A phenylalanine sits on a helix of our target, a DinB-like domain-containing protein from Paenibacillaceae, with a leucine beside it and an arginine one turn along. What should a binder offer such a mixture of oily and charged side chains?

The target sequence is: MGESKFFTQFRELRNQTIAWADTTPRDIIDIVPEGMNNSIRWNLGHILVAWDNGIFPKISEHRRVPQSYYDLFRKGTSPYTWTEEPPSYIEIVSRLQAQTEEIILASDGKLNDPIAESFLRVKFVRGMFLFHLREEQHHLDCMKRIRKAALKATSA

We start from this 68-residue minibinder: SSSWTPEEREVYRRLLATVRRYLPGRSEAEKREIARPYLDLYYALKYEGAVSDIDDMIAFAEEVLRIM

A model of the two together, with the target as the first chain:
């Protein structure tokens, strides 16, 4: 069905994000390089909450990610705003992996539906998918730049 | 109803041309419905830094259209 191409692209992107995260040294995940505003752990948490909030409420379903993740990782937060210990890297990556099929299962047959909660000029669930596919790629690219900067700084 | 800026008109013109190139067998109404979400998202994605300009937005649309 036509929806399977959107779901295939999401699986492929999420697998890239997870594979990249799995190769990243744990001792750099909280580094905020000079001239940058966030960290690898923050970007992974942000991808998770952005998709959770971007899809489930738009299809009349409850968000699956705990409120504590939102408090740490929603738009407008950073490692500098954290007042509590963030979830472990392993926990965040595990949630990212589980989220793939949770979103696909909940969205199957619904991509052409009107969104149940307004978001900008988006009309249909497939528009939310397009937005978050691009947002995840952007954050993956940000994390790649952070890792490069952090590894250079620690090797000097 | 909203009126489009010159930039919005250019983005949509290029998006529609791109859809026509990748999906020539669809009706014109279908092509417009496929192109419109990218226009609706352009400024939001640009504001977030996820796309930098029109060329970048077209490249994103091409990536998605290639697998449709």
């Amino acid at each position: 069905m036509g929806e399977s191409k959107f779901f295939t692209q999401f699986r492929e992107l999420r697998n890239q994000t997870i594979a990249w995260a799995d190769t990243t040294p744990r001792d750099i995940i909280d580094i905020v390089p000079e001239g940058m505003n966030n960290s690898i752990r923050w970007n992974l948490g942000h991808i998770l909450v952005a998709w959770d909030n971007g899809i489930f409420p738009k299809i009349s379903e409850h968000r699956r990610v705990p409120q504590s993740y939102y408090d740490l990782f929603r738009k407008g937060t950073s490692p500098y705003t954290w007042t509590e210990e963030p979830p472990s890297y392993i926990e965040i990556v595990s949630r990212l992996q589980a989220q793939t099929e949770e979103i696909i299962l909940a969205s199957d047959g619904k991509l052409n539906d009107p969104i149940a909660e307004s978001f900008l000029r988006v009309k249909f669930v497939r528009g939310m998918f397009l937005f978050h596919l691009r947002e995840e790629q952007h954050h993956l690219d940000c994390m790649k730049r952070i890792r490069k900067a952090a590894l250079k700084a620690t090797s000097a | 109803s909203s009126s489009w800026t010159p930039e919005e008109r250019e983005v949509y013109r290029r998006l529609l041309a791109t859809v026509r190139r990748y999906l020539p067998g669809r009706s014109e109404a279908e092509k417009r419905e496929i192109a419109r979400p990218y226009l609706d998202l352009y400024y939001a994605l640009k504001y977030e830094g996820a796309v930098s300009d029109i060329d970048d937005m077209i490249a994103f649309a091409e990536e998605v259209l290639r697998i449709m």

Every structure and binding effect here is computed, not measured. Each trial changes the baseline, meaning the best design so far, and changes always refer to binder residues.

## Trial 1: R32M, A50D, D56E

Problem: In the model, do R32M, A50D and D56E tighten or loosen the complex?

Solution: They loosen it. They remove a positive charge from helix 2, add an acid to the following loop and lengthen an acid in helix 3. Neither the starting design nor this variant can be placed reliably on the target, so no contact explains the decline.

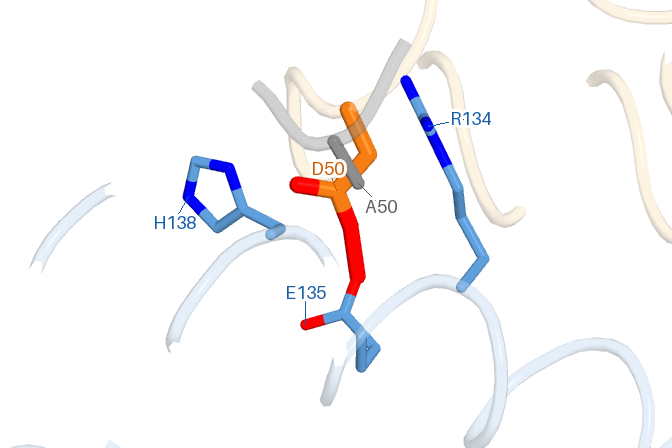
A50D is shown with the old side chain in gray, the new one in orange and target Arg134, Glu135 and His138 in blue. The close-ups each come from a single predicted structure, whose polar contacts are dashed; only those that persist from model to model count as bonds in the text.

## Trial 2: I67D, M68Q

Problem: If we introduce I67D and M68Q, should we expect the binder to improve?

Solution: No, expect a decline. Two hydrophobic residues at the binder's C-terminus become polar, but its position on the target remains uncertain, and so does the cause.

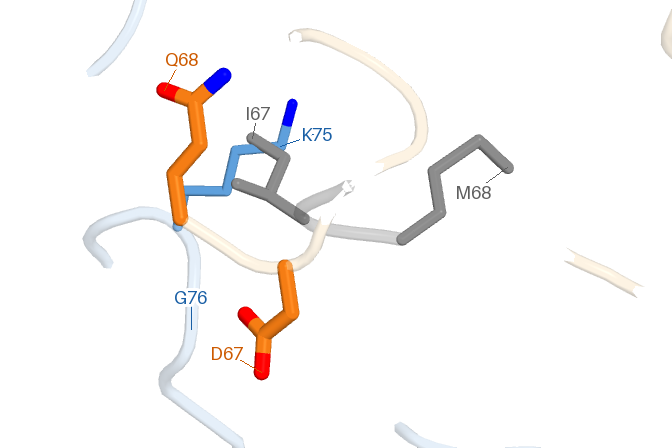
M68Q and I67D appear near target Lys75 and Gly76, with the old binder laid onto the new pose.

## Trial 3: A44E, L45E, F60M

Problem: Is the variant with A44E, L45E and F60M predicted to bind more strongly?

Solution: No, it appears to bind more weakly. Helix 2 gains two acids and helix 3 loses an aromatic ring. Losing nonpolar surface may hurt, though we have no dependable contacts to check.

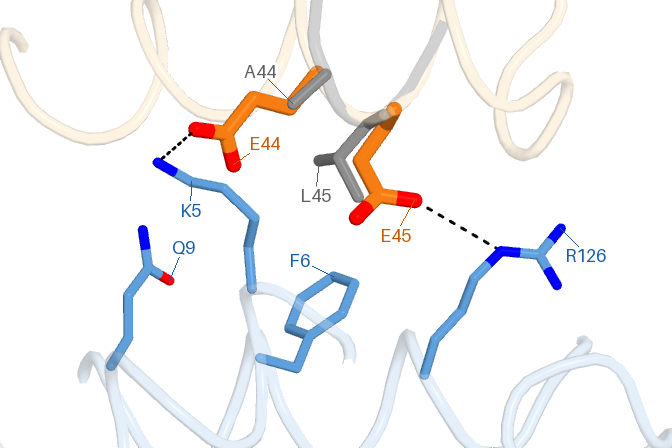
L45E and A44E appear near target Lys5, Phe6, Gln9 and Arg126, with the old binder laid onto the new pose.

## Trial 4: E8L, Y38A, D40T

Problem: Are E8L, Y38A and D40T good or bad news for predicted binding?

Solution: Bad news. Helix 1 loses an acid, and helix 2 loses both a ring and an acid. The model still settles on no clear arrangement, so we cannot assign blame.

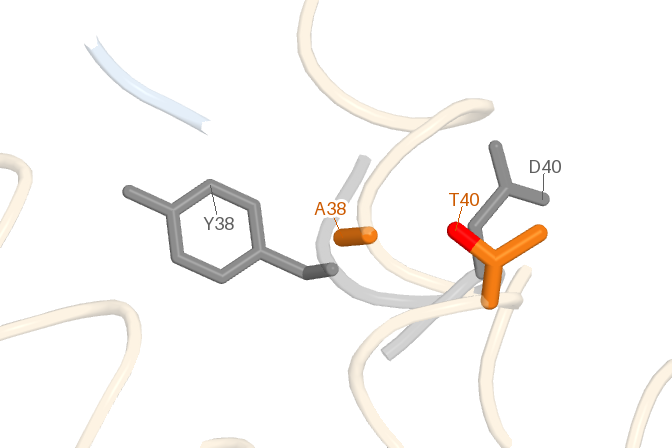
D40T and Y38A are shown with the old binder laid onto the new pose and no target residue close enough to draw.

## Trial 5: E8L, L41M, E48A

Problem: With E8L, L41M and E48A, is the modelled binder stronger or weaker than the baseline?

Solution: Weaker. Two glutamates become nonpolar and a leucine becomes a more flexible methionine, without yielding an interface we can interpret. The starting design remains our baseline.

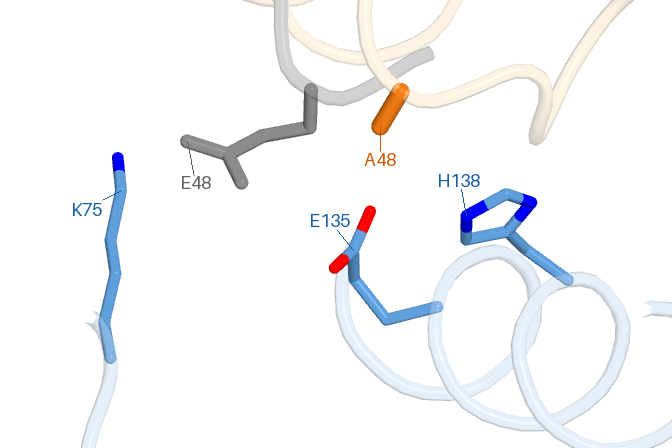
E48A is shown with target Lys75, Glu135 and His138.

## Trial 6: E48Y, I67L, M68Q

Problem: Do E48Y, I67L and M68Q tighten or loosen the computed complex?

Solution: They tighten it, and all three enter the baseline. The binder now has a well-defined position. Its Tyr48, in helix 2, nestles against target Lys75, Phe119, Leu120 and Phe131, a largely hydrophobic patch that plausibly suits a ring better than a carboxylate.

At the binder's C-terminus, Leu67 rests on target Gln9 and makes a backbone hydrogen bond to target Lys5, which binder Gln68 only grazes. This trial alone cannot divide the credit.

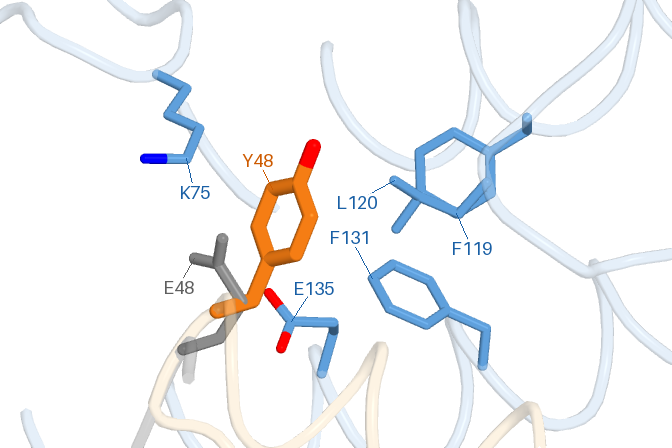
E48Y is shown with target Lys75, Phe119, Leu120, Phe131 and Glu135.

## Trial 7: L45Y

Problem: Should we expect L45Y to improve the binder?

Solution: No, expect a large decline. In the baseline, Leu45 of helix 2 lies against target Phe131 and Arg134. With tyrosine there, the binder loses its defined placement. The space probably accommodates leucine but not a longer, rigid ring with a polar tip.

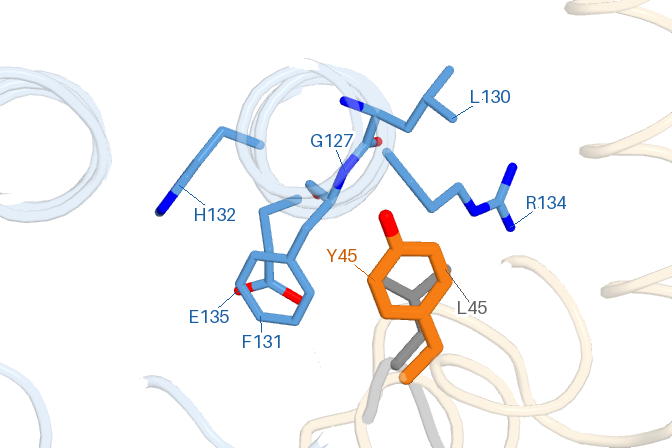
L45Y is overlaid on the baseline pose, near target Gly127, Leu130, Phe131 and Arg134.

## Trial 8: Y47W, A50E, V64W

Problem: Is the variant carrying Y47W, A50E and V64W predicted to bind more strongly?

Solution: No, more weakly. Beforehand, binder Tyr47 brushes target Lys75, and binder Val64 meets target Leu130. Ala50, in the binder's loop, touches target Glu135 and His138 and makes a backbone hydrogen bond to target Arg134. Afterwards the docking is uncertain. The new acid may repel target Glu135, or either tryptophan may crowd the interface.

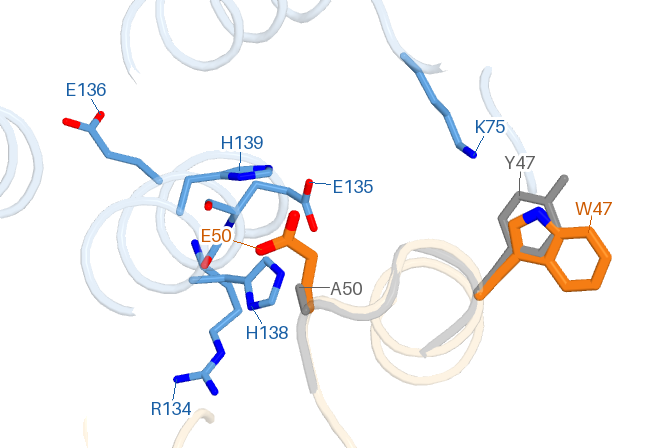
A50E and Y47W are overlaid on the baseline pose, near target Lys75, Arg134, Glu135 and His138.

## Trial 9: E8D, L39M, A50R

Problem: Do E8D, L39M and A50R bring good or bad news for modelled binding?

Solution: Very bad news. In the baseline, Glu8 of helix 1 forms a salt bridge with target Arg121, while binder Leu39 has no lasting target contact. The variant cannot be placed with confidence. A shorter acid may miss that bridge, and arginine at position 50 may sit poorly beside target Arg134, but neither idea is tested alone.

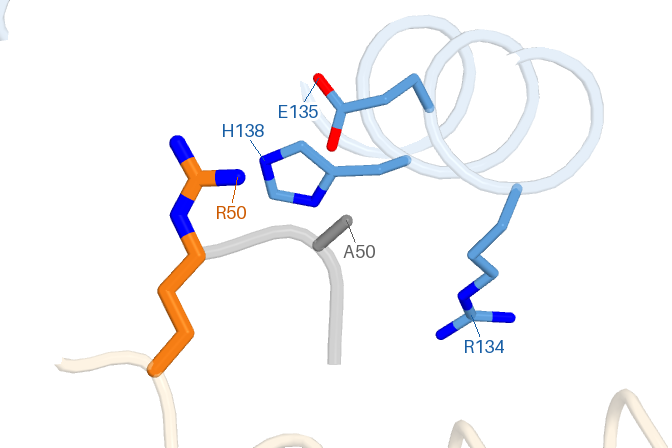
A50R is overlaid on the baseline pose, near target Arg134, Glu135 and His138.

## Trial 10: Y48E

Problem: Is the Y48E variant predicted to be a stronger or weaker binder than the baseline?

Solution: Weaker. Restoring glutamate removes the ring that meets target Lys75, Phe119, Leu120 and Phe131, and the defined interface goes with it. Binder Leu67 and Gln68 are still present, so the tyrosine matters in its own right, presumably by covering that hydrophobic patch.

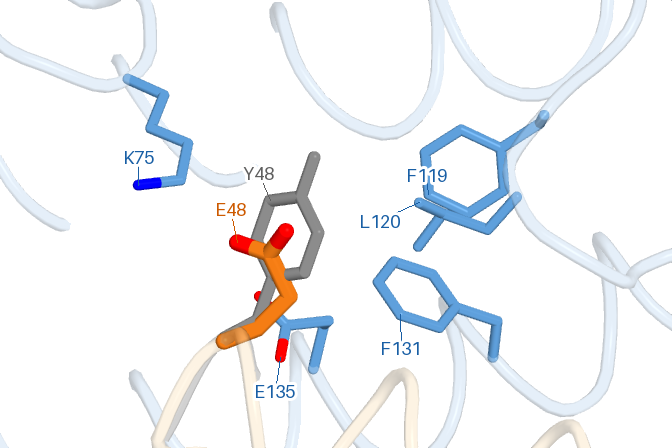
Y48E is overlaid on the baseline pose, near target Lys75, Phe119, Leu120 and Phe131.

## Trial 11: A50L

Problem: In the model, does A50L tighten or loosen the complex?

Solution: It tightens it greatly and joins the baseline. Leucine keeps alanine's contacts with target Glu135 and His138 and the backbone hydrogen bond to target Arg134, and it also reaches target Phe131. The extra nonpolar burial seems to outweigh a lost contact between binder Val51 and target Arg134.

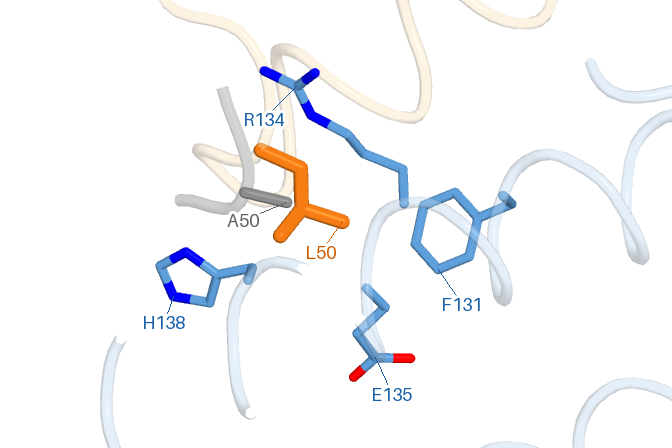
A50L is shown with target Phe131, Arg134, Glu135 and His138.

## Trial 12: Y43F, L50S, L67A

Problem: If we introduce Y43F, L50S and L67A, should we expect improvement?

Solution: No, expect a steep decline. Binder Ser50 keeps the backbone bond and gains a hydrogen bond to target Glu135, but gives up leucine's packing, including that with target Phe131. Binder Ala67 only skims target Lys5 and Gln9.

Binder Phe43 meets target Arg121 as tyrosine does, while binder Arg36 now lies near that same positive charge. Lost packing at position 50 is a likely contributor, though the changes are not separated.

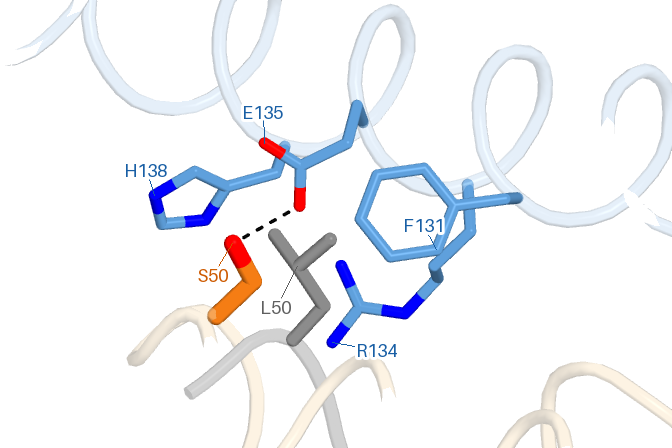
L50S is shown with target Phe131, Arg134, Glu135 and His138.

## Trial 13: P37D, I54L

Problem: Is the variant with P37D and I54L predicted to bind more strongly?

Solution: Yes, it appears to, and both changes are carried forward. Binder position 37 trades proline's contact with target Phe124 for a salt bridge to target Arg126, and binder Arg26 gains a contact with target Met1. Removing proline may also steady helix 2. Position 54, in helix 3, has no persistent target contact either way, but could contribute indirectly.

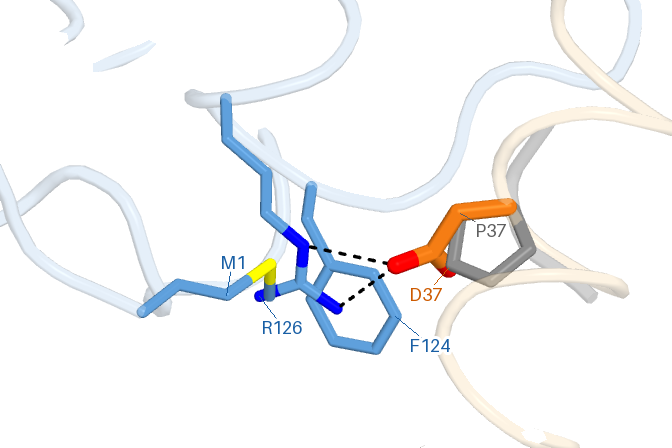
P37D is shown with target Met1, Phe124 and Arg126.

## Trial 14: Y48A, L50A

Problem: Are Y48A and L50A good or bad news for computed binding?

Solution: Very bad news. Binder Ala48 retains only target Phe131 from tyrosine's patch, and binder Ala50 no longer reaches that ring. Binder Val51 regains target Arg134, while binder Val64 loses a backbone hydrogen bond to target Gln9. Methyl groups are probably too small to cover this surface.

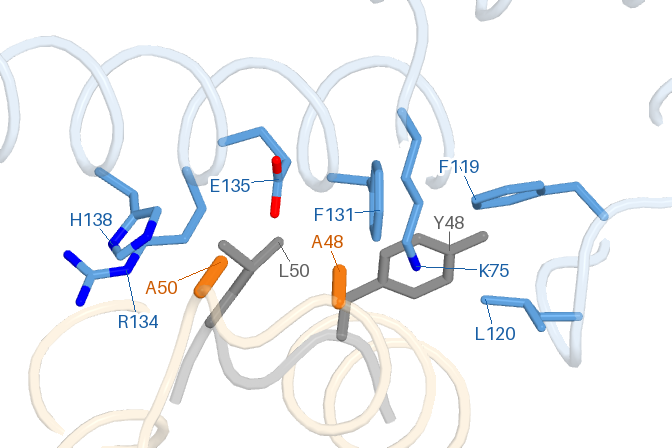
L50A and Y48A are shown with target Lys75, Phe119, Leu120, Phe131, Arg134, Glu135 and His138.

## Trial 15: F60L

Problem: Does F60L give a stronger or weaker predicted binder than the baseline?

Solution: Weaker. Phe60, in binder helix 3, lies against target Arg134, which leucine scarcely reaches. A flat ring may be the better partner for arginine's planar charged group. Elsewhere, binder Arg26, Tyr38 and Val64 lose their respective contacts with target Met1, Leu130 and Gln9, suggesting a wider shift.

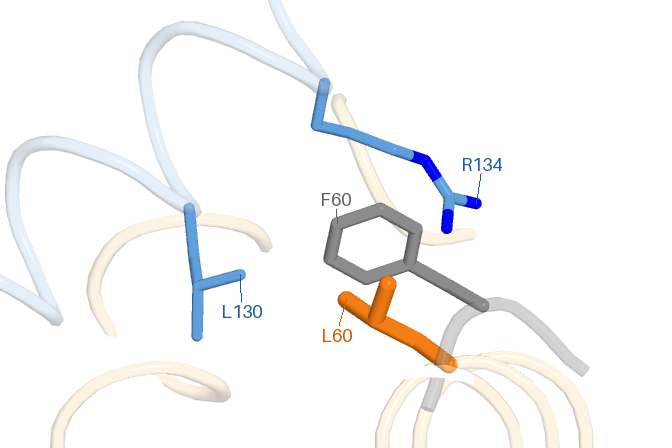
F60L is shown with target Leu130 and Arg134.

## Trial 16: Y48M

Problem: Does Y48M tighten or loosen the modelled complex?

Solution: It loosens it greatly. Tyrosine spans target Lys75, Phe119, Leu120 and Phe131, whereas methionine leaves the binder without a reliable placement. Hydrophobic character alone seems insufficient here, and the breadth and rigidity of a ring probably matter.

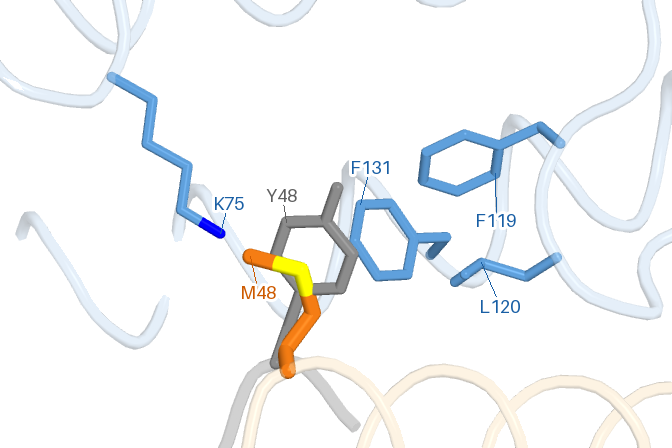
Y48M is shown with target Lys75, Phe119, Leu120 and Phe131.

## Trial 17: Y48W

Problem: Should we expect the binder to improve with Y48W?

Solution: No, expect no meaningful difference, so the baseline keeps tyrosine. Tryptophan touches the same target residues: Lys75, Phe119, Leu120 and Phe131. Set beside glutamate, alanine and methionine, this suggests that the patch favors a large aromatic side chain and does not require tyrosine's hydroxyl.

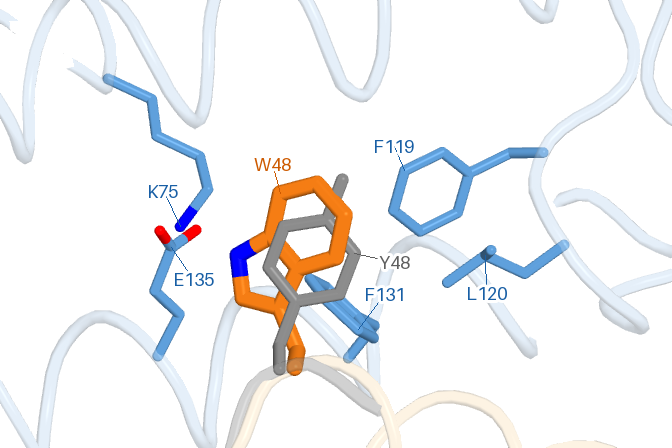
Y48W is shown with target Lys75, Phe119, Leu120, Phe131 and Glu135.

## Trial 18: Y47D

Problem: Is the Y47D variant predicted to bind more strongly?

Solution: No, it appears comparable, and the baseline stands. Tyrosine and aspartate both touch target Leu120 from helix 2, and binder Arg26 loses target Met1 at no evident cost. Unlike its neighbor at position 48, this ring seems dispensable.

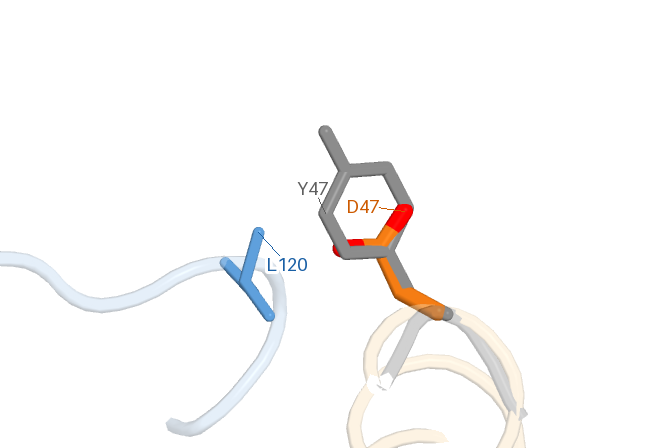
Y47D is shown with target Leu120.

## What the target wants

The best design comes from trial 13 and carries P37D, E48Y, A50L, I54L, I67L and M68Q. It has a confidently modelled interface and is predicted to bind far better than the start.

Its sequence is: SSSWTPEEREVYRRLLATVRRYLPGRSEAEKREIARDYLDLYYALKYYGLVSDLDDMIAFAEEVLRLQ

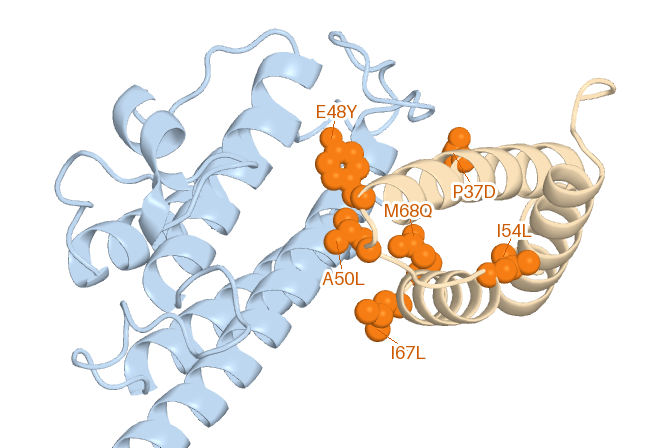
The final complex shows the target in pale blue and the binder in pale orange, with side chains that differ from the start as orange spheres.

The predictions favor a binder that surrounds target Phe131, our opening phenylalanine. That means tyrosine or tryptophan at binder position 48, leucine at 50 and leucine at 45, supported by phenylalanine at 60 against target Arg134. Position 47 is more permissive.

Around this core, the favored design pairs acids with the target's basic residues: binder Glu8 with Arg121, Asp37 with Arg126, Asp40 with Arg121 and Lys123, and Asp56 with Arg134. None of these bridges is tested alone.

The predictions argue against losing the ring at 48 or 60, or putting tyrosine at 45. They also disfavor alanine at 50 and, on the less direct evidence of combined changes, a polar or charged side chain there.